# Minibinder design against a YlbF family regulator

The starting design is a helical minibinder of 91 residues that lays its third and fourth helices, and the loop between them, against the helices of a YlbF family regulator. All structures and binding effects described here are computed predictions and may be mistaken.

Target sequence: MDIIDKAKELGNMLKESQQMANLKKAEETLMQDDKGKGFLNDLYMLQQEMSDAMSETTDKSVIEDINNRYSLKQNEVLSYEVTRSYFEAKGNFDKLMKQINDVIMYSLTGQEPCSDDNCSSCGCGCDH

Starting binder: QEDLLREEREAFLADLREAFENGSFDPEEDFEAIKRFLRRQKEHSDDKEELKEFIRELYRIVQEPFRKSFFDFAEFMDIFKYLAQAFYELQ

Folding the sequences together gives this model.
Amino acid sequence: MDIIDKAKELGNMLKESQQMANLKKAEETLMQDDKGKGFLNDLYMLQQEMSDAMSETTDKSVIEDINNRYSLKQNEVLSYEVTRSYFEAKGNFDKLMKQINDVIMYSLTGQEPCSDDNCSSCGCGCDH
Amino acid sequence: QEDLLREEREAFLADLREAFENGSFDPEEDFEAIKRFLRRQKEHSDDKEELKEFIRELYRIVQEPFRKSFFDFAEFMDIFKYLAQAFYELQ
């Protein structure tokens, strides 16, 4: 019967998963790494600069400069092992969570989750 | 017709805000929907200033979930770059 006990079991298995362990380790490494934290802070600041520039009557060259600096910073985040490892570990954990959610939804509905091809087959049925 | 396109943009923004507020937002799927919707709007609309305002609002809406969580970092980085480039092309 006890659906709550099964949910606790699932939570404990997630907590013990390799994906969670990798994510926690990568998070801890990132939180102790000034360079990685600096890269992420730079991204946040560039996003705010872009948002501000979009709200102002701003020269096209200023938009281009911010966009270029953002792309370069994005590349730094993806190339630096500490930040890259964090996002890889995060992605792996998110994939596991998506798989679990897909299994649950299939059990509830009897229908496979939409993919790019299946989304067309599903008709995205808001109007159909 | 520009009035219909404007109504579609307003409805799309409202739906996106609601998805964020109620937790139904899925970056992987919703960002592709944003790209498809924006491409359609650009093909049918001649009003550059309204399109720029739409892109600006999209950028702001996407910043909110990004600041709260680093879920799907690659997807967030991709959509921010896409929106910024689309805005630049309309300047």
């Amino acid at each position: 019967m006890d659906i709550i006990d099964k949910a606790k079991e699932l939570g404990n298995m997630l907590k013990e998963s390799q994906q969670m362990a990798n994510l926690k380790k990568a998070e801890e490494t990132l939180m102790q790494d000034d360079k990685g934290k600096g890269f992420l802070n730079d991204l946040y600041m560039l996003q705010q600069e872009m948002s501000d520039a979009m709200s102002e009557t701003t020269d096209k060259s200023v938009i281009e400069d911010i966009n270029n600096r953002y792309s370069l910073k994005q590349n730094e985040v993806l190339s630096y092992e500490v930040t890259r490892s964090y996002f890889e570990a995060k992605g792996n954990f998110d994939k596991l969570m998506k798989q679990i959610n897909d299994v649950i939804m299939y059990s509830l509905t009897g229908q496979e989750p939409c993919s790019d091809d299946n989304c067309s087959s599903c008709g995205c049925g808001c109007d159909h | 017709q520009e009035d219909l396109l404007r109504e579609e943009r307003e409805a799309f923004l409202a739906d996106l805000r609601e998805a964020f507020e109620n937790g139904s937002f899925d970056p992987e799927e919703d960002f592709e929907a944003i790209k498809r919707f924006l491409r359609r709007q650009k093909e049918h609309s001649d009003d550059k200033e309204e399109l720029k305002e739409f892109i600006r609002e999209l950028y702001r809406i996407v910043q909110e979930p990004f600041r709260k969580s680093f879920f799907d970092f690659a997807e967030f980085m991709d959509i921010f770059k896409y929106l910024a480039q689309a805005f630049y092309e309309l300047q």

On binder helix 3, Tyr59 rests against target Met50, Ser51 and Met54, and Phe66 against target Tyr44 and Gln47. The binder's loop brings Phe70 and Phe73 to target Phe87. Helix 4 runs from binder Met77, beside target Leu43, Tyr70 and Gln74, to binder Tyr88, beside target Lys60, Ile63 and Glu64.

## 1. F71A

F71A leaves predicted binding about the same, so the starting design remains the running best. Binder Phe71, in the loop, only grazes target Lys90 and Asp94, and alanine is similarly loose beside target Gly91 and Asp94. The ring appears to contribute little here.

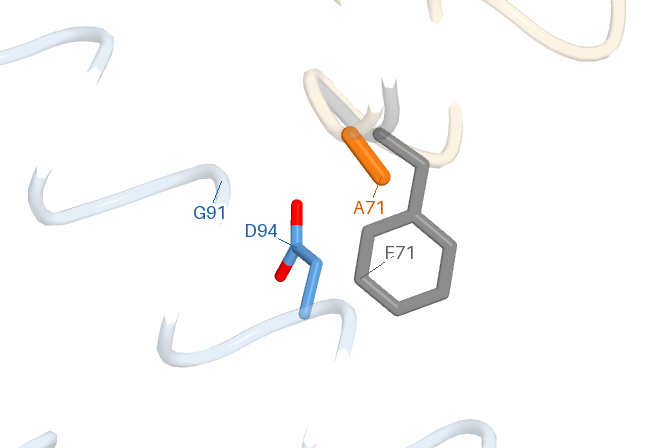
F71A near target Gly91 and Asp94, with the old binder overlaid on the new pose, the old side chain gray, the new one orange and target residues blue. Here and below, any dashes link polar atoms that lie close in one sampled model; a bond that most other predictions lack is treated as absent in the text.

## 2. E28D + K81I

E28D + K81I comes out ahead in the prediction and becomes the running best. Binder position 28, on helix 2, has no lasting target contact in either form. On helix 4, Lys81 only brushes the target, whereas Ile81 settles against target Tyr70 and Ser71. Nonpolar packing against the tyrosine ring is the likelier source of the gain, although neither mutation is tested alone.

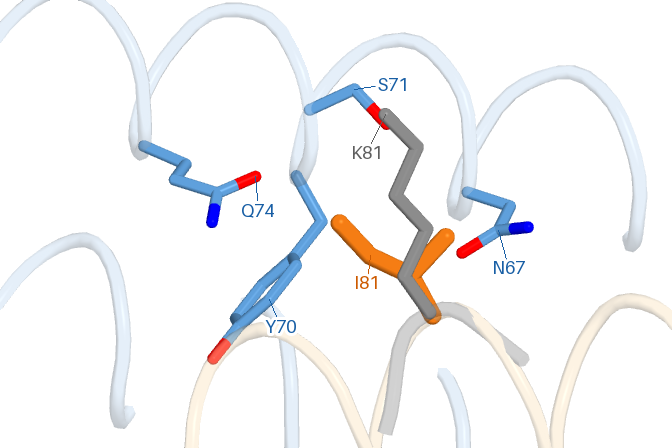
K81I with target Asn67, Tyr70, Ser71 and Gln74.

## 3. Y59F

Predicted binding is weaker with Y59F, which is not kept. Binder Tyr59 lies against target Gln47, Met50, Ser51 and Met54, but the phenylalanine variant cannot be placed reliably. Only the hydroxyl is removed, suggesting that this partly polar patch favors a ring with a polar tip.

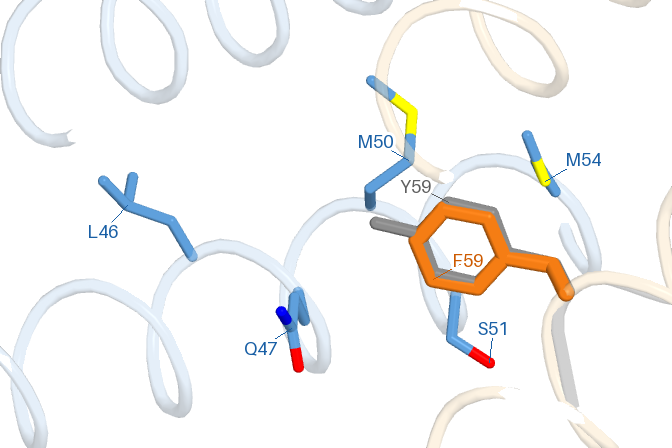
Y59F overlaid on the earlier pose, near target Gln47, Met50, Ser51 and Met54.

## 4. F73M

F73M gives stronger predicted binding and is carried forward. In the running best, binder Phe73 only skims target Tyr86 and Phe87, while the flexible methionine fits against that Phe87. Elsewhere, binder Asn22 and Gln63 gain hydrogen bonds to target Asn101 and Gln48 respectively, and binder Asp26 meets target Lys98, so the benefit may extend beyond the loop.

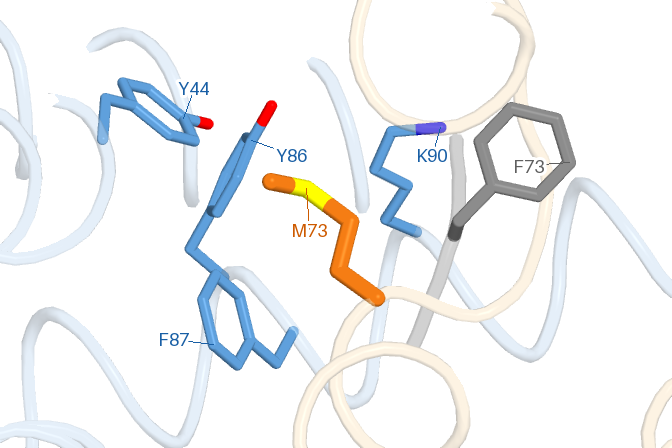
F73M near target Tyr86 and Phe87, with the old binder overlaid on the new pose.

## 5. R67H

R67H comes out level in the prediction and is not adopted. On helix 3, binder Arg67 hydrogen-bonds to target Gln48, whereas histidine leans on target Tyr44. The new ring contact may offset the loss of that bond and of others nearby.

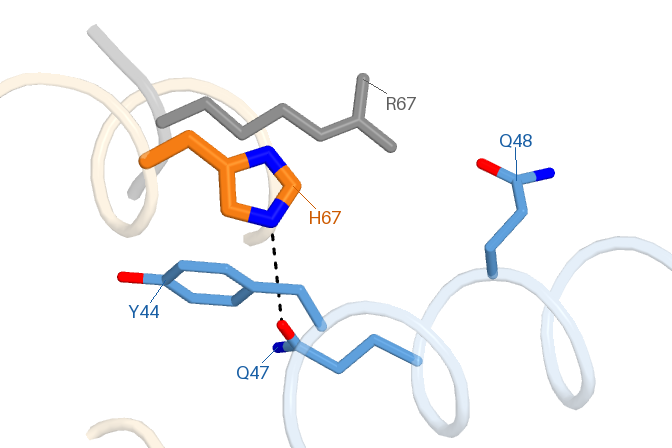
R67H with target Tyr44, Gln47 and Gln48.

## 6. Y59W

Y59W falls far behind in the prediction, and tyrosine stays. Tryptophan touches the same target residues, Gln47, Met50, Ser51 and Met54, so local contacts do not explain the drop. Hydrogen bonds from binder Asn22 and Gln63 disappear, hinting that the larger ring disturbs how the binder sits.

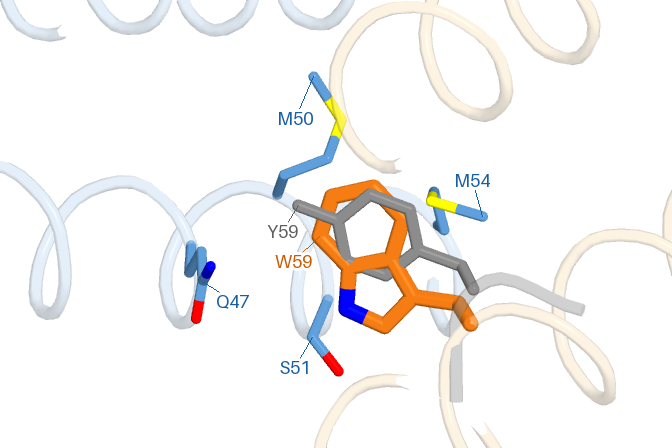
Y59W with target Gln47, Met50, Ser51 and Met54.

## 7. F80L

With F80L, predicted binding is stronger, making this variant the running best. Leucine on helix 4 keeps the phenylalanine's partners, target Gln47 and Tyr70. Binder Arg56 gains contact with target Ser55, though binder Tyr88 loses target Ile63. A smaller hydrophobic side chain may let the helices fit together more comfortably.

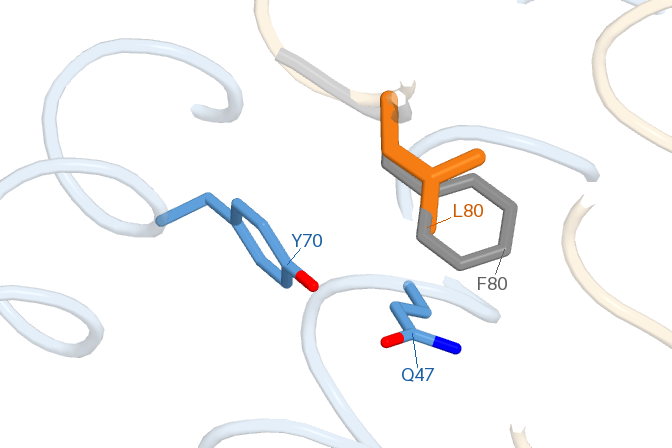
F80L with target Gln47 and Tyr70.

## 8. E29N + D78T

E29N + D78T comes out behind in the prediction and is dropped. Binder Glu29, on helix 2, touches target Cys119 and sits near the like-charged target Asp116. Asparagine removes that repulsion but makes only glancing contact. On helix 4, Thr78 preserves the hydrogen bond from Asp78 to target Gln74. The contacts leave it unclear which mutation is responsible.

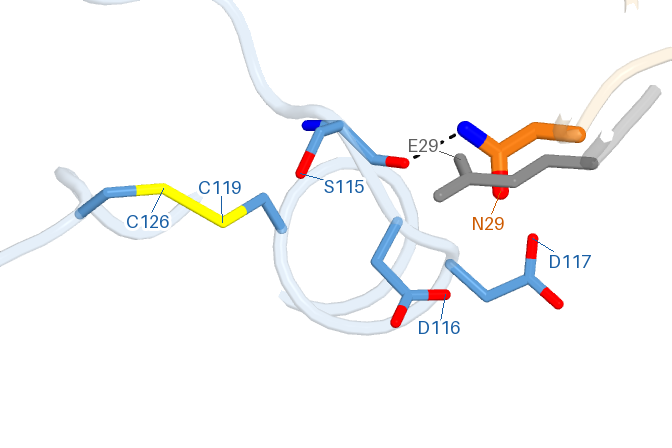
E29N near target Ser115, Asp116, Asp117 and Cys119.

## 9. Y59S + A84L

Predicted binding is much weaker for Y59S + A84L, and neither mutation is kept. Binder Tyr59 and Ala84 both contact target Met50 in the running best, while the variant has no dependable pose. Serine removes a broad ring surface and leucine may crowd a snug site, but their effects cannot be separated.

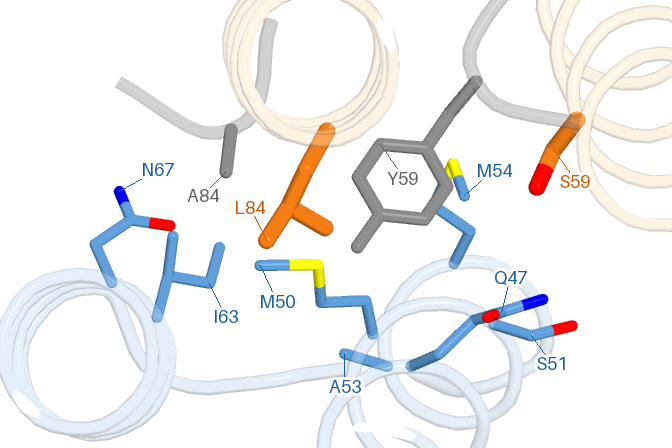
Y59S + A84L with target Met50, Ser51, Met54 and Asn67.

## 10. Q63M

Q63M weakens predicted binding, so glutamine stays. Binder Gln63, on helix 3, hydrogen-bonds to target Ser51 in the running best. Methionine instead lies across target Gln47, Gln48 and Ser51, probably covering these polar groups without giving them a good hydrogen-bond partner.

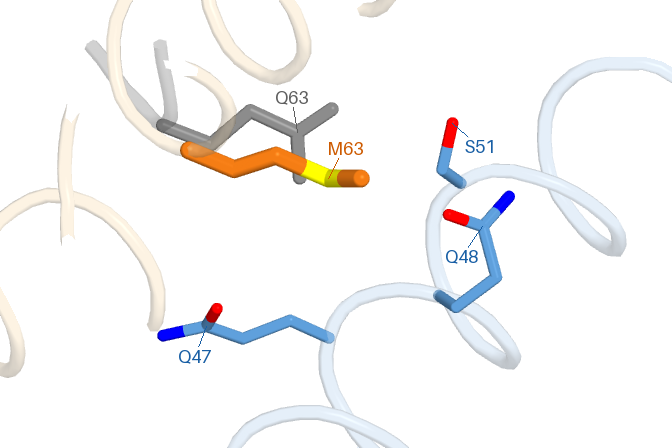
Q63M with target Gln47, Gln48 and Ser51.

## 11. L83F

The prediction puts L83F behind the running best, which stands. Binder Leu83, on helix 4, just reaches target Met54, and phenylalanine finds no consistent partner. Binder Arg56 also loses target Ser55, so the added bulk may act indirectly, through the binder's own packing.

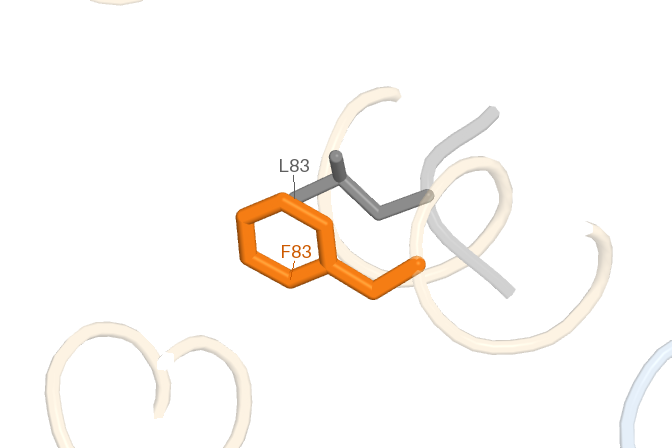
L83F, with no target residue near enough to draw.

## 12. F66I + F71Y + Q91R

F66I + F71Y + Q91R comes out far behind in the prediction and is discarded. Beforehand, binder Phe66 covers target Leu43, Tyr44 and Gln47, binder Phe71 meets target Asp94, and binder Gln91 hydrogen-bonds to the backbone of target Thr58. The variant's placement is uncertain. Losing the helix 3 ring could hurt, as could bringing arginine near target Lys60, but no mutation is isolated.

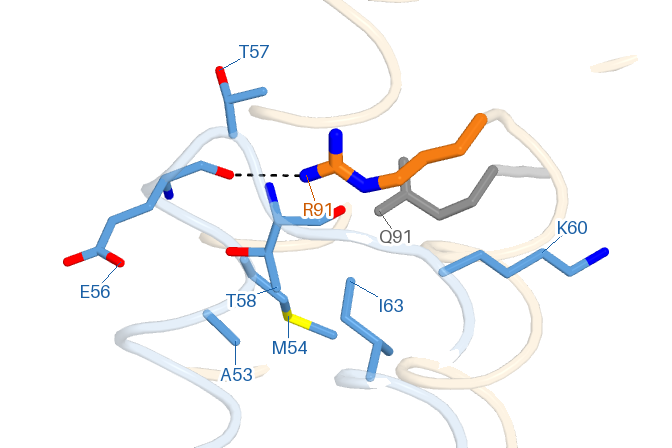
Q91R near target Thr58, Lys60 and Ile63.

## 13. R56W + S69W + D78Y

R56W + S69W + D78Y makes predicted binding far weaker and is also discarded. In the running best, binder Arg56 hydrogen-bonds to the backbone of target Met54, binder Asp78 bonds to target Gln74, and binder Ser69 grazes target Lys90. No reliable pose emerges with bulky aromatics at these polar sites, perhaps because of crowding or lost hydrogen bonds.

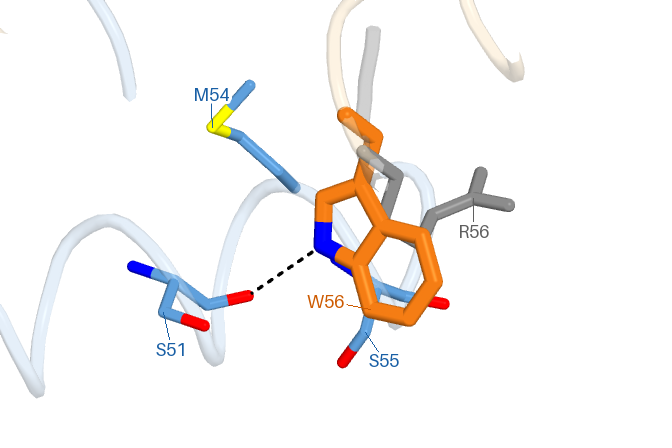
R56W with target Ser51, Met54 and Ser55.

## 14. F70K

Predicted binding is essentially unchanged by F70K, and the running best stays. Binder Phe70 by now sits only loosely beside target Lys90 and Asp94. The new lysine makes a backbone hydrogen bond to target Lys90, an interaction that needs no particular side chain, which may explain the tolerance.

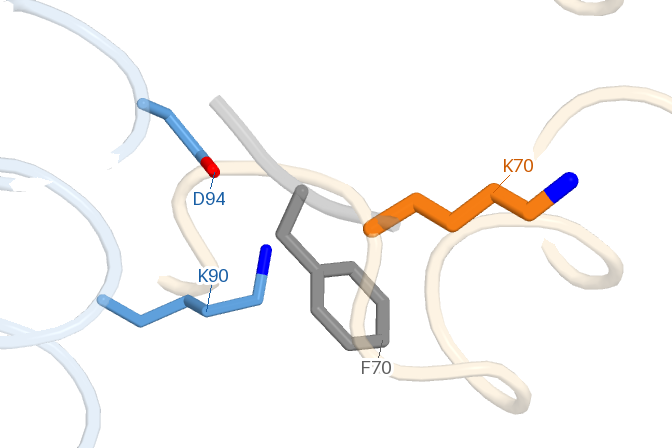
F70K with target Lys90 and Asp94.

## 15. M77N

M77N comes out behind in the prediction and is not retained. Binder Met77 reaches among target Leu43, Tyr70, Gln74, Leu78 and Phe87. The shorter asparagine hydrogen-bonds to target Tyr70 but loses the leucines and the phenylalanine. The new bond apparently cannot replace that hydrophobic packing.

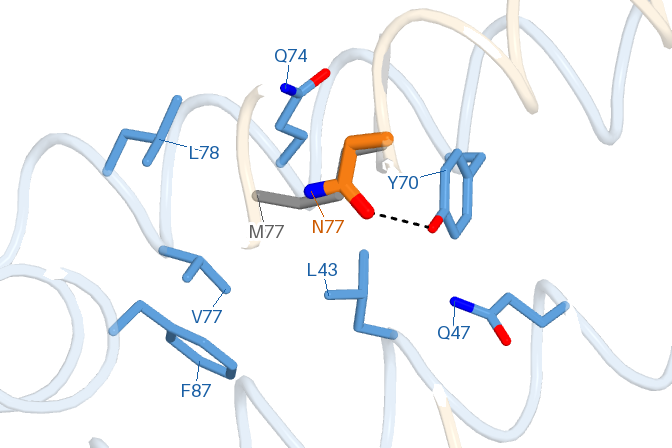
M77N among target Leu43, Tyr70, Gln74, Leu78 and Phe87.

## 16. D15K + Y88A

D15K + Y88A roughly ties with the running best in the prediction and is not taken up. Binder position 15, on helix 1, goes from faint contact with target Cys124 to none that persists. Binder Tyr88 lies along target Lys60 and Glu64, while alanine meets target Ile63 instead, suggesting that the large ring is dispensable.

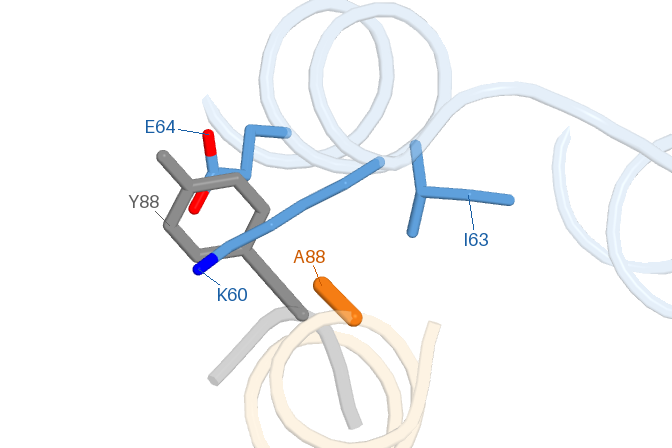
Y88A with target Lys60, Ile63 and Glu64.

## 17. M73F + Y88A + Q91L

Predicted binding is stronger with M73F + Y88A + Q91L, which becomes the running best. Binder Met73 has only slight contact with target Phe87 by this stage, and the restored phenylalanine finds a different spot, against target Gly91 and Asp94. Binder Ala88 again meets target Ile63. At the binder's end, Leu91 trades glutamine's hydrogen bond for packing against target Thr58, still touching target Lys60.

No single mutation can take the credit. Methionine is favored at position 73 in variant 4, so the preference there may depend on the surrounding sequence.

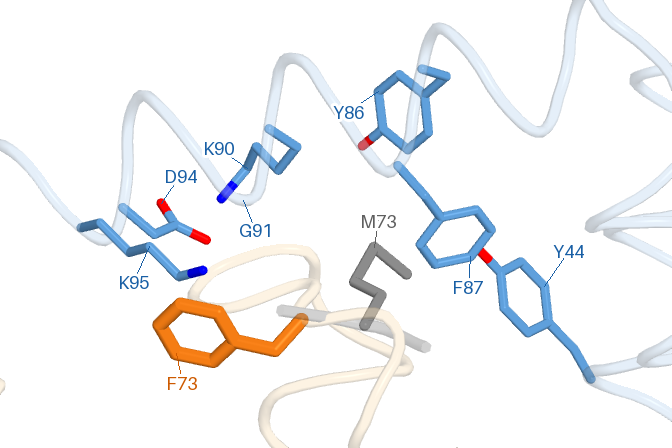
M73F near target Phe87, Lys90, Gly91 and Asp94.

## 18. M77S

M77S leads to weaker predicted binding, and methionine stays. Like asparagine, serine hydrogen-bonds to target Tyr70 but gives up target Leu43, Leu78 and Phe87. Binder Phe73 picks up target Leu43 and Gln74, apparently without making up for the missing nonpolar chain.

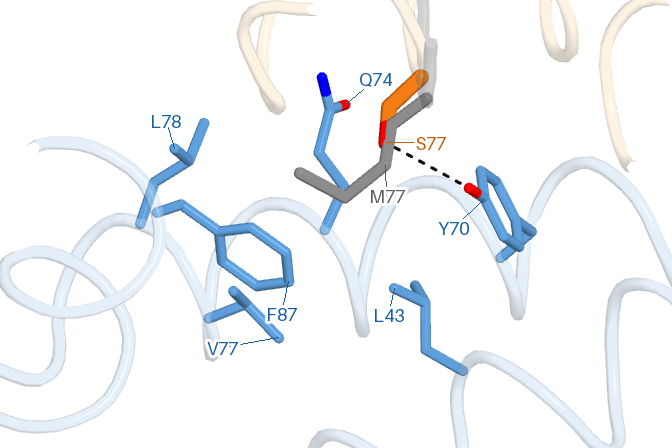
M77S among target Leu43, Tyr70, Gln74, Leu78 and Phe87.

## 19. Q63L + F66A + M77S

Q63L + F66A + M77S comes out behind in the prediction and is not kept. Binder Leu63 touches target Gln47 more fully than glutamine does, but Ala66 loses the ring's hold on target Leu43, Tyr44, Gln47 and Phe87. Binder Ser77 again falls short of the hydrophobic patch, and the pose shifts. M77S is unfavorable alone, so the effect of the other mutations is unresolved.

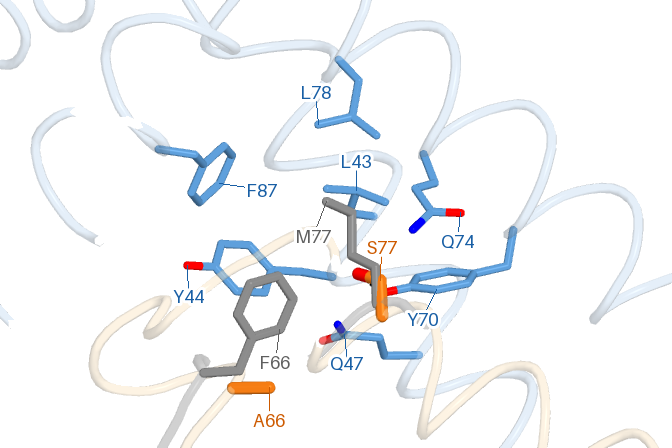
F66A + M77S with target Leu43, Tyr44, Gln47, Tyr70 and Phe87.

## The best design

Variant 17 is the overall best, with far stronger predicted binding than the start. It carries E28D + F80L + K81I + Y88A + Q91L, with position 73 back at phenylalanine.

Final binder: QEDLLREEREAFLADLREAFENGSFDPDEDFEAIKRFLRRQKEHSDDKEELKEFIRELYRIVQEPFRKSFFDFAEFMDILIYLAQAFAELL

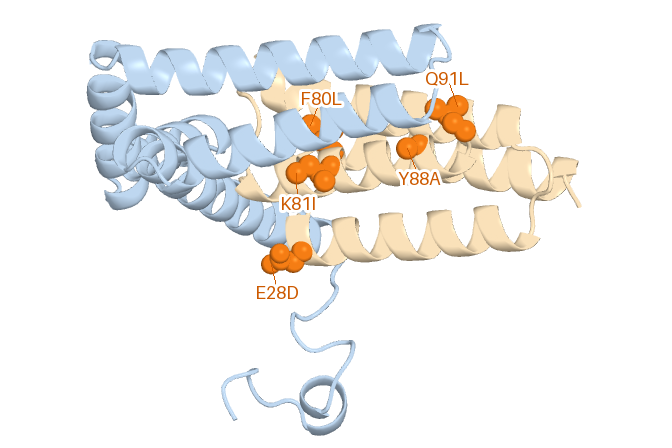
The final complex, with the target pale blue, the binder pale orange and side chains that differ from the start as orange spheres.

## What this target wants from a binder

The predictions favor a long hydrophobic side chain at binder position 77, where methionine reaches target Leu43, Leu78 and Phe87, and tyrosine at binder position 59, over target Met50 and Met54. Binder Phe66 shares the first patch and is probably worth keeping, though it is never changed alone.

Along helix 4, they favor nonpolar residues of modest size. Binder Leu80 beside target Tyr70 has direct support, while Ile81, Ala88 and Leu91 are favored as parts of combinations. Binder Ala84 and Phe87 complete this face. Polar residues appear to suit binder positions 56, 63 and 78, most clearly glutamine at 63, and positions 67, 70 and 71 tolerate the single mutations tried.

The predictions disfavor short polar residues at binder position 77, even when they add a hydrogen bond, along with other aromatics at 59, methionine at 63 and a bulkier ring at 83.